# Fitting a nanobody to a nuclear transport factor 2 family protein

A cysteine lies on a helix at the binding site examined here, with an arginine immediately before it and aromatic side chains nearby. It belongs to the target, a nuclear transport factor 2 family protein from Bacillaceae, and the binder was a nanobody (VHH). All structures and binding outcomes described here were predicted by computer, and none was measured in an experiment.

Target sequence, possibly one domain of the protein: MKVSNVSNLVRQYFTAYETKNKKTLDVLLSENFQFNSPVDDHINKKAYLQRCWPSSKHIQAYDIQNLLADGNEAVIRYECWLKSGTSYRNMEYFKIVGDKIEEIDVYFGYDLRKEFFSSAEGGNDG

Starting nanobody: EVQLQASGGGLVQAGGSLRLSCAASRSDISIYTMGWYRQAPGKQRELVASIFPSGDTNYPDSVKGRFAISRDNAENTVYLQMNSLKPEDTAVYYCNTLSSIGIQFWGQGTQVTVSS

Folding the sequences together gives this model.
């Protein structure tokens, strides 16, 4: 599989999140899809669509900083901007089988010195 | 955006108890990991309790056995029961959500002050 095809599939995945296109995401993910993150590990496609996909409504845009592909694998480094105006950084691993995404592993990149939640520092103490 | 409203802070004598509440709106919290954090002046924010969608909980040693997190998905609310409070528990307490893909939303802080 060419490196450019793997990179294109990964970019389409993030575009589906930006455009809230669940149908495109469903087509991109294999029926054997597995998702892993620090808070939700070894979940299948059905569970992923039920538990992870709803968060897409909060996303404004991805700023892809690096996308590195080798064979049928890719690693992406990005900043995600939320509709609230805050952001966070992640790295994600992708495995491609055929023309489908087979696995995603998510690694959270929070910087505790830099609060992406500036609204949480506001003065509502109720 | 998930809106979180923390409440229940106040002044309490050492050995006392407080119950903090974090009411959520604009999103169902059942799919998120919910957490309580605290920040004392001049210190970094630290986790004091988390509860996963499964119901599993996690606590640092400094509060284990004294603090208990719980959630009521029907009321879209998470709680922190704080018992046997010590002066070193004095801090601003924050609740948050954490999604499986890494999105966090934070509530406003509520001040807890424990007098000796």
């Amino acid at each position: 599989m060419k490196v450019s095809n793997v990179s294109n599939l990964v970019r389409q995945y993030f575009t589906a999140y930006e455009t809230k296109n669940k149908k495109t995401l469903d087509v991109l993910l294999s029926e054997n899809f597995q998702f892993n993150s620090p808070v939700d590990d070894h979940i299948n496609k059905k569970a992923y669509l039920q538990r992870c996909w709803p968060s897409s409504k909060h996303i404004q845009a991805y700023d892809i900083q690096n996308l590195l592909a080798d064979g049928n694998e890719a690693v992406i480094r990005y900043e995600c901007w939320l509709k609230s105006g805050t952001s966070y950084r992640n790295m994600e691993y992708f495995k491609i089988v055929g023309d489908k995404i087979e696995e995603i592993d998510v690694y959270f990149g929070y910087d505790l010195r830099k609060e992406f939640f500036s609204s949480a520092e506001g003065g509502n103490d109720g | 955006e998930v809106q979180l409203q923390a409440s229940g802070g106040g002044l309490v004598q050492a050995g006392g108890s407080l119950r903090l509440s974090c009411a959520a709106s604009r999103s169902d919290i059942s799919i998120y990991t919910m957490g309580w954090y605290r920040q004392a002046p001049g210190k970094q924010r630290e986790l004091v309790a988390s509860i996963f969608p499964s119901g599993d909980t996690n606590y640092p040693d400094s509060v284990k056995g004294r603090f208990a997190i719980s959630r009521d998905n029907a009321e879209n609310t998470v709680y922190l029961q704080m018992n046997s409070l010590k002066p070193e528990d004095t801090a601003v307490y924050y609740c948050n959500t954490l999604s499986s893909i890494g999105i966090q939303f934070w509530g406003q802080g509520t001040q807890v002050t424990v007098s000796s």

Residues are numbered sequentially along each chain, not by an antibody convention. In the starting model, the nanobody made most of its contacts through CDR3, the third of its binding loops. Its Leu98, Ile101, Ile103 and Phe105 lay against largely nonpolar and aromatic target residues, while its Ser100 formed hydrogen bonds with the target's Ser37 and Asp40. From CDR1, Ile31 touched the target's Pro54 and Tyr32 hydrogen-bonded to the target's His58.

A script chose the swaps. Each candidate carried one new swap and was compared with the baseline, the best design up to that point.

## Candidate 1: S100N

With S100N in CDR3, predicted binding was essentially unchanged. The nanobody's Ser100 had made a backbone hydrogen bond to the target's Ser37, hydrogen-bonded to Asp40, and rested against Asp40 and Cys52. Asparagine kept all of this and also touched the target's Val39. Both side chains are compact, neutral hydrogen-bond donors, which probably let either serve the aspartate. The starting design remained the baseline.

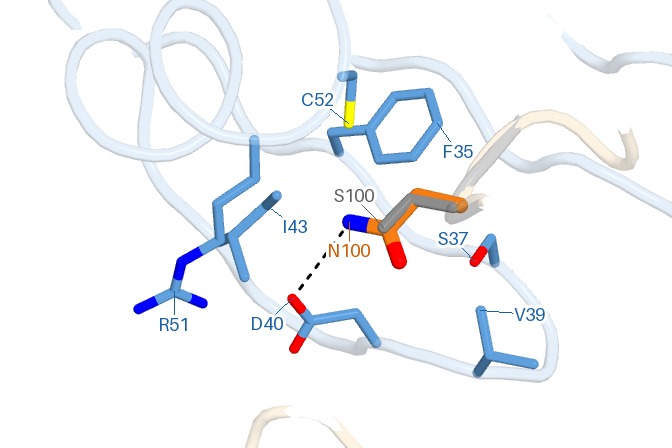
S100N near the target's Ser37, Val39, Asp40 and Cys52, with the old side chain in gray, the new one in orange and target residues in blue. Dashes in these pictures mark polar contacts in a single prediction; some don't hold up in repeat predictions, and the text doesn't count them.

## Candidate 2: P53I

The CDR2 swap P53I improved predicted binding. Proline had made no lasting contact with the target, whereas isoleucine lay against the target's Arg51. Although arginine ends in a charge, its hydrocarbon stem offers a surface that a nonpolar side chain can cover, and this may explain the gain.

Other contacts moved too. The nanobody's Ile31 reached Arg51 and its Ile101 reached the target's Cys52, while Ser100 lost Cys52 and Phe105 lost the target's Leu82. P53I was carried into the new baseline.

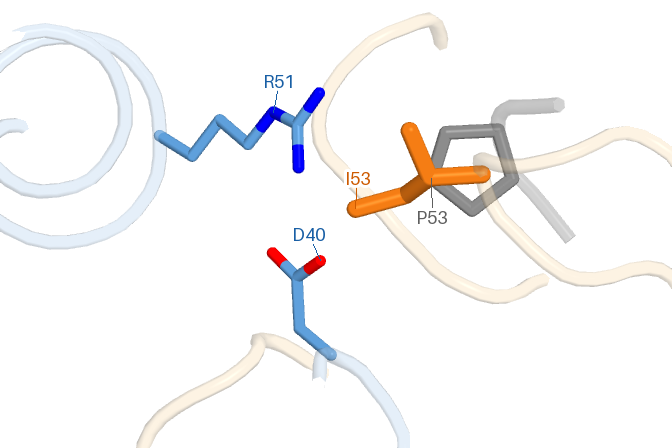
P53I shown with the target's Asp40 and Arg51.

## Candidate 3: F105Y

Predicted affinity fell when F105Y added a hydroxyl group to this CDR3 ring. Phenylalanine had leaned on the target's His58, and tyrosine kept that contact while adding a hydrogen bond to the same residue. Elsewhere, the nanobody's Ile31 lost touch with the target's Arg51. These changes did not clearly account for the decline, but they showed that an extra hydrogen bond need not make a better design. Phe105 stayed.

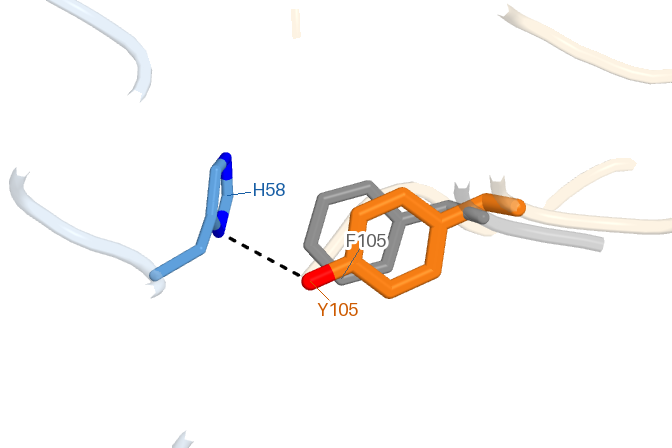
F105Y beside the target's His58.

## Candidate 4: I31L

I31L, in CDR1, left predicted binding about where it was. Isoleucine had touched the target's Arg51 and Pro54, and leucine touched only Pro54. The nanobody's Ile101 also lost contact with the target's Cys52. The two isomers differ in where they branch, and either seemed adequate against the nonpolar proline ring. The baseline kept Ile31.

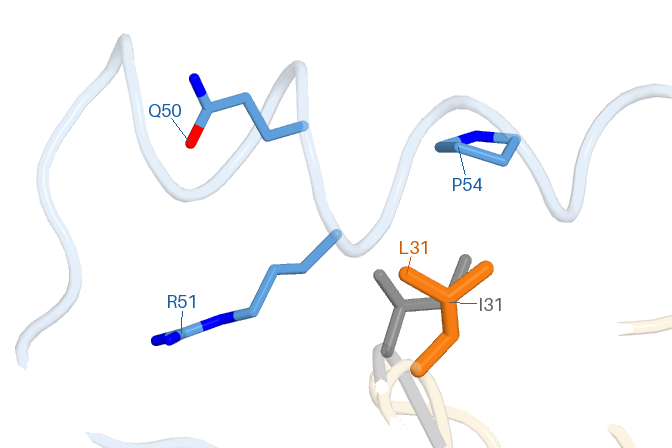
I31L with the target's Gln50, Arg51 and Pro54.

## Candidate 5: F105G

The swap F105G was expected to hurt binding. Glycine has no side chain, so the CDR3 contact with the target's His58 disappeared and nothing replaced it. The nanobody's neighboring Trp106 also came away from the target's Glu115. Losing the ring's cover over the histidine was a plausible cause, and glycine may have loosened the end of the loop as well. The swap was discarded.

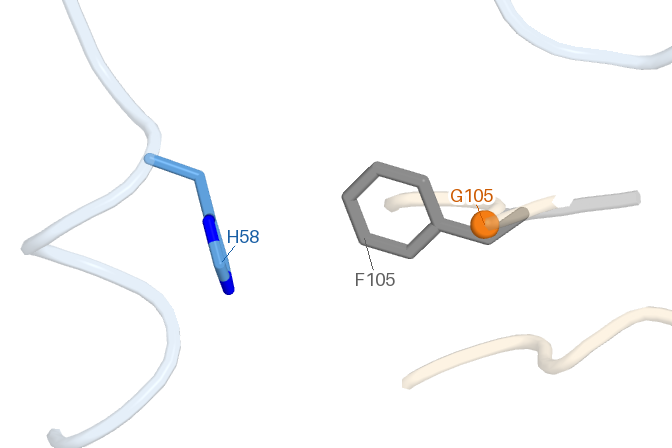
F105G and the target's His58.

## Candidate 6: I101L

Predicted affinity rose with I101L, in the middle of CDR3. Isoleucine had nestled against the target's Phe35, Cys52 and Ser55, with its backbone hydrogen-bonded to Asn90. Leucine kept Phe35, Cys52 and the backbone bond, but traded Ser55 for the ring of the target's Tyr17.

Leucine branches one carbon farther from the backbone, which probably placed its methyl groups better within this aromatic pocket. The gain came even though the nanobody's Ile103 lost the target's Ser55 and its Trp106 lost Glu115. The baseline now carried P53I and I101L.

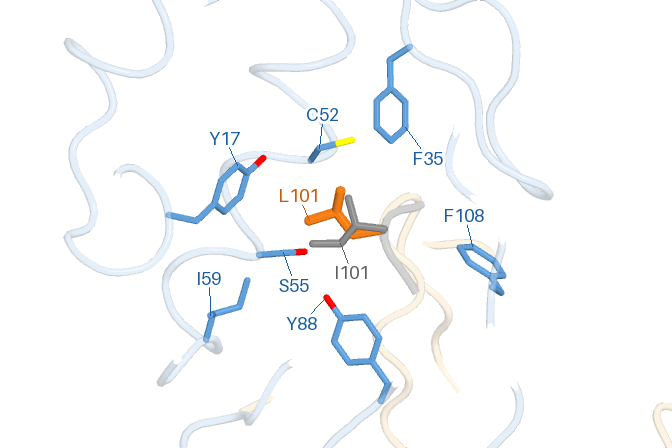
I101L among the target's Tyr17, Phe35, Cys52 and Ser55.

## Candidate 7: T33D

T33D in CDR1 sharply reduced predicted binding. Threonine had only grazed the target's Val39, while aspartate pressed against it, and the nanobody shifted on the target. The nanobody's Phe52 lost Val39, its Ser100 no longer lay snugly against the target's Asp40, and its Leu101 lost Cys52. A valine cannot replace the water that a carboxylate gives up on contact, so the likely fault was a charge placed against a nonpolar surface. Thr33 was retained.

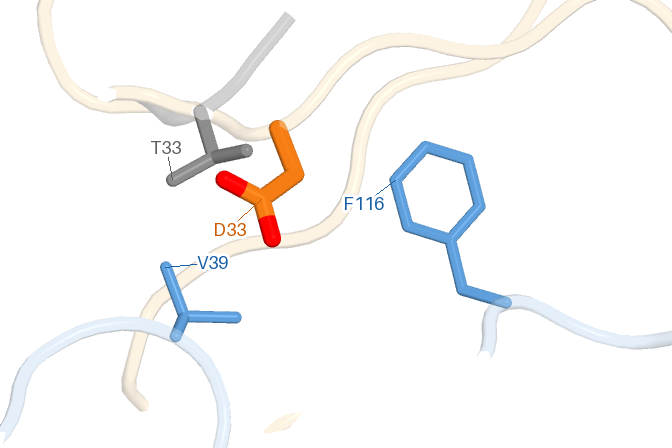
T33D with the target's Val39 and Phe116.

## Candidate 8: S100I

Predicted affinity dropped steeply with S100I. The CDR3 serine had both touched and hydrogen-bonded to the target's Asp40. Isoleucine lost these interactions and instead met the target's Phe35, Val39 and Cys52. The backbone bond to Ser37 survived, but the nanobody settled in a different position.

Serine and asparagine could each donate a side-chain hydrogen bond to Asp40, and isoleucine could not. That suggested the polar partnership was worth more than added nonpolar contact, although the branched bulk may also have interfered. The baseline did not change.

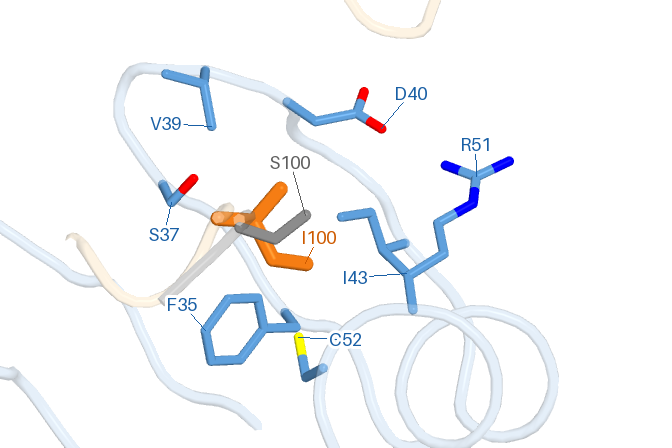
S100I surrounded by the target's Phe35, Ser37, Val39, Asp40 and Cys52.

## Candidate 9: G102S

G102S, also in CDR3, was expected to hurt binding badly. Glycine had just brushed the target's Tyr88 and Phe108. Serine made fuller contact with both and hydrogen-bonded to the target's Asn90. The binding pose moved, giving the nanobody's Tyr32 a hydrogen bond to His58 and its Leu101 a backbone bond to Tyr88, while Ser100 lost its close fit against the target's Asp40.

The added contacts gave little warning of such a loss. Perhaps there was no room for a side chain here, or the loop needed a backbone shape that glycine adopts most easily. Gly102 stayed.

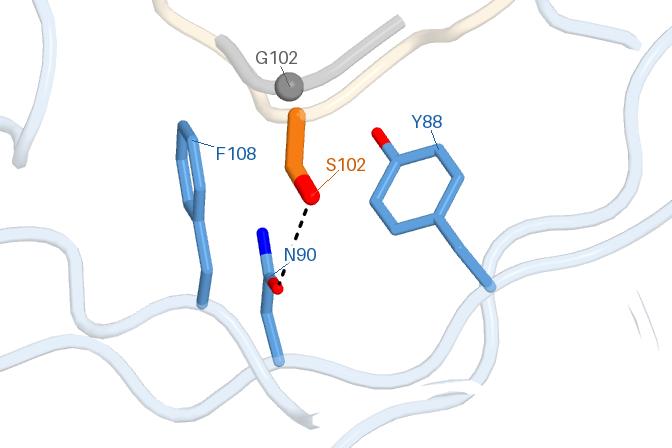
G102S next to the target's Tyr88, Asn90 and Phe108.

## Candidate 10: L101D

With L101D, predicted binding was reduced. The CDR3 leucine's contacts with the target's Tyr17, Phe35 and Cys52 gave way to a hydrogen bond with Ser55, and the backbone bond to Asn90 remained. The nanobody repositioned, its Tyr32 bonding to the target's His58 and its Ser100 touching Phe35. Aspartate resembles leucine in outline, but its charge was probably a poor match for a pocket that had accepted two hydrocarbon side chains. The baseline kept Leu101.

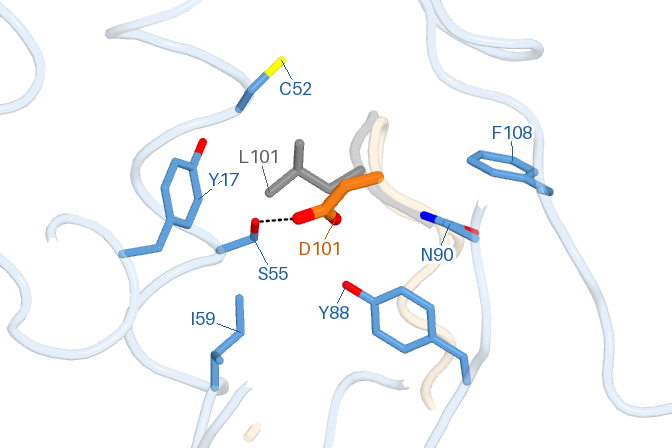
L101D with the target's Tyr17, Cys52, Ser55 and Asn90.

## Candidate 11: S54E

The CDR2 swap S54E was expected to help binding. Serine had no consistent partner on the target, but the longer glutamate formed a salt bridge with the target's Arg51, and the pose adjusted. Glutamate also came near the like charge of the target's Asp40, though the attraction to arginine apparently outweighed any repulsion. The nanobody now engaged Arg51 in two ways, through nonpolar contact and through charge. S54E joined P53I and I101L in the baseline.

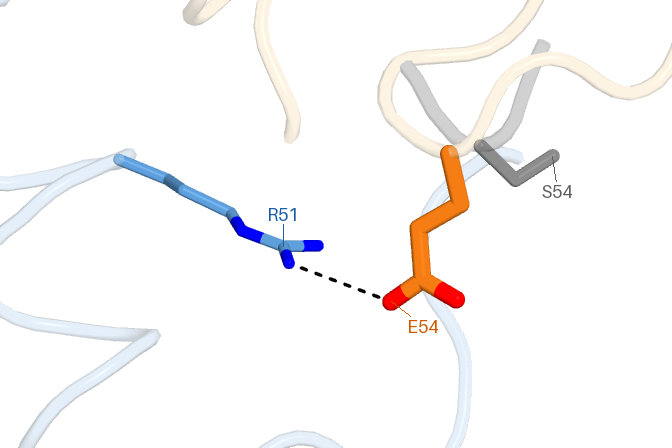
S54E and the target's Arg51.

## Candidate 12: I53K

A large fall in predicted affinity followed I53K in CDR2. Isoleucine had covered part of the target's Arg51, whereas lysine gave up that contact and formed a salt bridge with the target's Asp40. The new ion pair evidently did not compensate, and a positive charge so near the arginine may have been an added burden. Like the original proline, lysine lacked the Arg51 contact, which supported the idea that it mattered. Ile53 was kept.

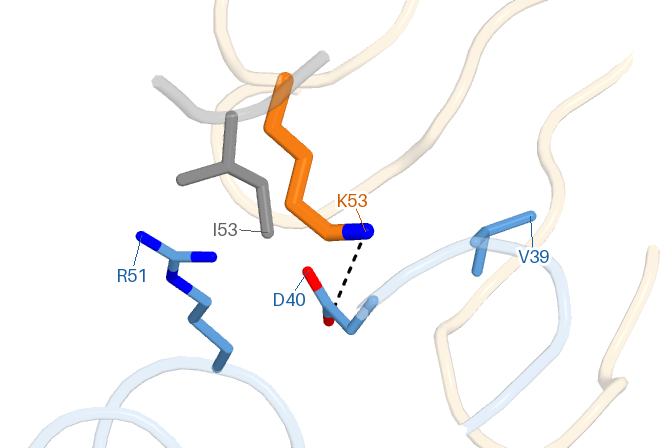
I53K with the target's Val39, Asp40 and Arg51.

## Candidate 13: F105V

F105V reduced predicted binding. Valine still touched the target's His58, as the CDR3 phenylalanine had, and the nanobody's Ser99 gained a hydrogen bond to the target's Ser55. Since tyrosine, glycine and valine all fell short, simply reaching His58 was not enough. The position seemed to prefer a broad ring without a polar tip, and Phe105 remained in the baseline.

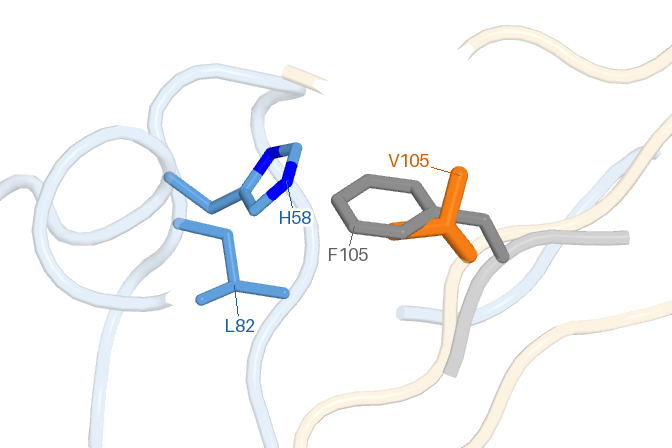
F105V near the target's His58 and Leu82.

## Candidate 14: L101D

Made on the baseline that now included Glu54, L101D lowered predicted affinity greatly. The CDR3 aspartate again held the backbone bond to the target's Asn90 and bonded to Ser55, at the expense of leucine's contacts with Tyr17, Phe35 and Cys52. The contacts did not explain why the penalty was larger this time, but both results pointed to a pocket that disfavored this charged group. Leu101 stayed.

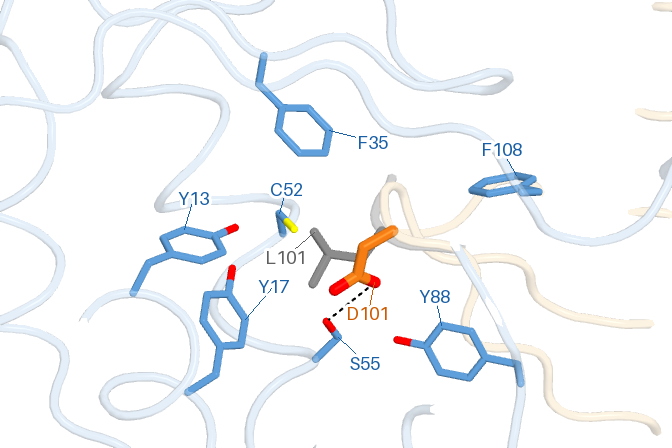
L101D among the target's Tyr13, Tyr17, Phe35, Cys52 and Ser55.

## Candidate 15: E54N

Predicted binding was reduced by E54N in CDR2. The neutral, shorter asparagine removed the like-charge encounter with the target's Asp40, but it also lost the salt bridge to Arg51 and found no other stable partner. The framework residue Arg45 of the nanobody gained contact with the target's Phe116. Both serine and asparagine thus did worse than glutamate, suggesting that polarity alone was insufficient without charge and reach. Glu54 was retained.

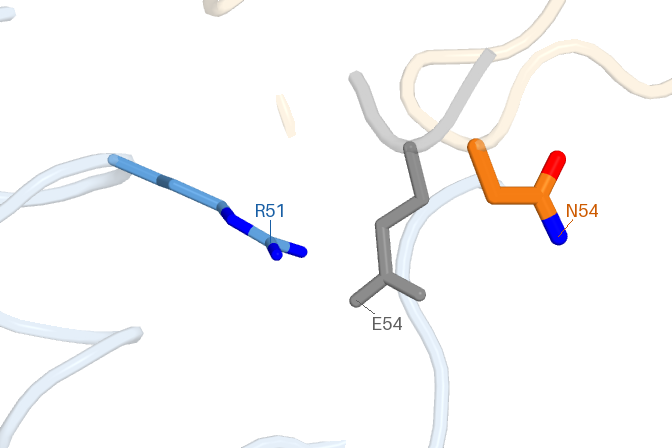
E54N beside the target's Arg51.

## Candidate 16: S99E

The CDR3 swap S99E was expected to hurt binding severely. Serine had made only glancing contact with the target's Val39, Ser55 and Phe108, and glutamate formed a hydrogen bond to Ser55. One bond to a neutral hydroxyl was probably too little return for fitting a larger, charged side chain into partly nonpolar surroundings. The baseline kept Ser99.

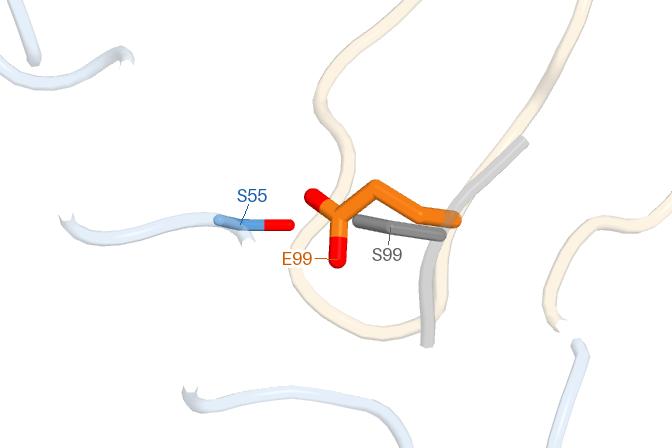
S99E with the target's Ser55.

## The resulting design

The best design overall was candidate 11, which carried P53I, S54E and I101L. Its predicted binding was much improved over the start, and its interface was modelled with confidence.

Final nanobody: EVQLQASGGGLVQAGGSLRLSCAASRSDISIYTMGWYRQAPGKQRELVASIFIEGDTNYPDSVKGRFAISRDNAENTVYLQMNSLKPEDTAVYYCNTLSSLGIQFWGQGTQVTVSS

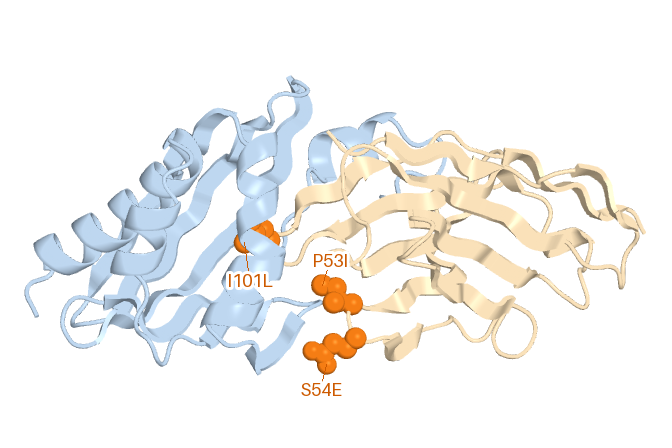
The whole final complex, with the target in pale blue, the nanobody in pale orange and the side chains that differ from the start as orange spheres.

## What this target wants from a binder

The predictions favored a largely nonpolar CDR3 at the center of the interface. Leucine was the best residue tried at nanobody position 101, facing the target's Tyr17, Phe35 and Cys52 with its backbone bonded to Asn90. Phenylalanine was preferred at 105, against the target's His58. The nanobody's Leu98 met Val39 and Phe108, and its Ile103 met Ile59, Leu82 and Tyr88, though neither was varied. Within this loop, the models favored a small hydrogen-bond donor at 100, serine or asparagine, for the target's Asp40, and kept serine at 99 and glycine at 102.

Around the target's Arg51, the predictions favored isoleucine at nanobody position 53 for nonpolar contact and glutamate at 54 for a salt bridge. Isoleucine or leucine served at 31, beside the target's Pro54.

The predictions argued against acidic side chains at nanobody positions 33, 99 and 101, lysine at 53, a bulky nonpolar residue at 100 and even a serine at 102. Several of these swaps added a hydrogen bond or salt bridge and still lowered predicted affinity, so a new polar contact looked worthwhile only where it spared the existing fit.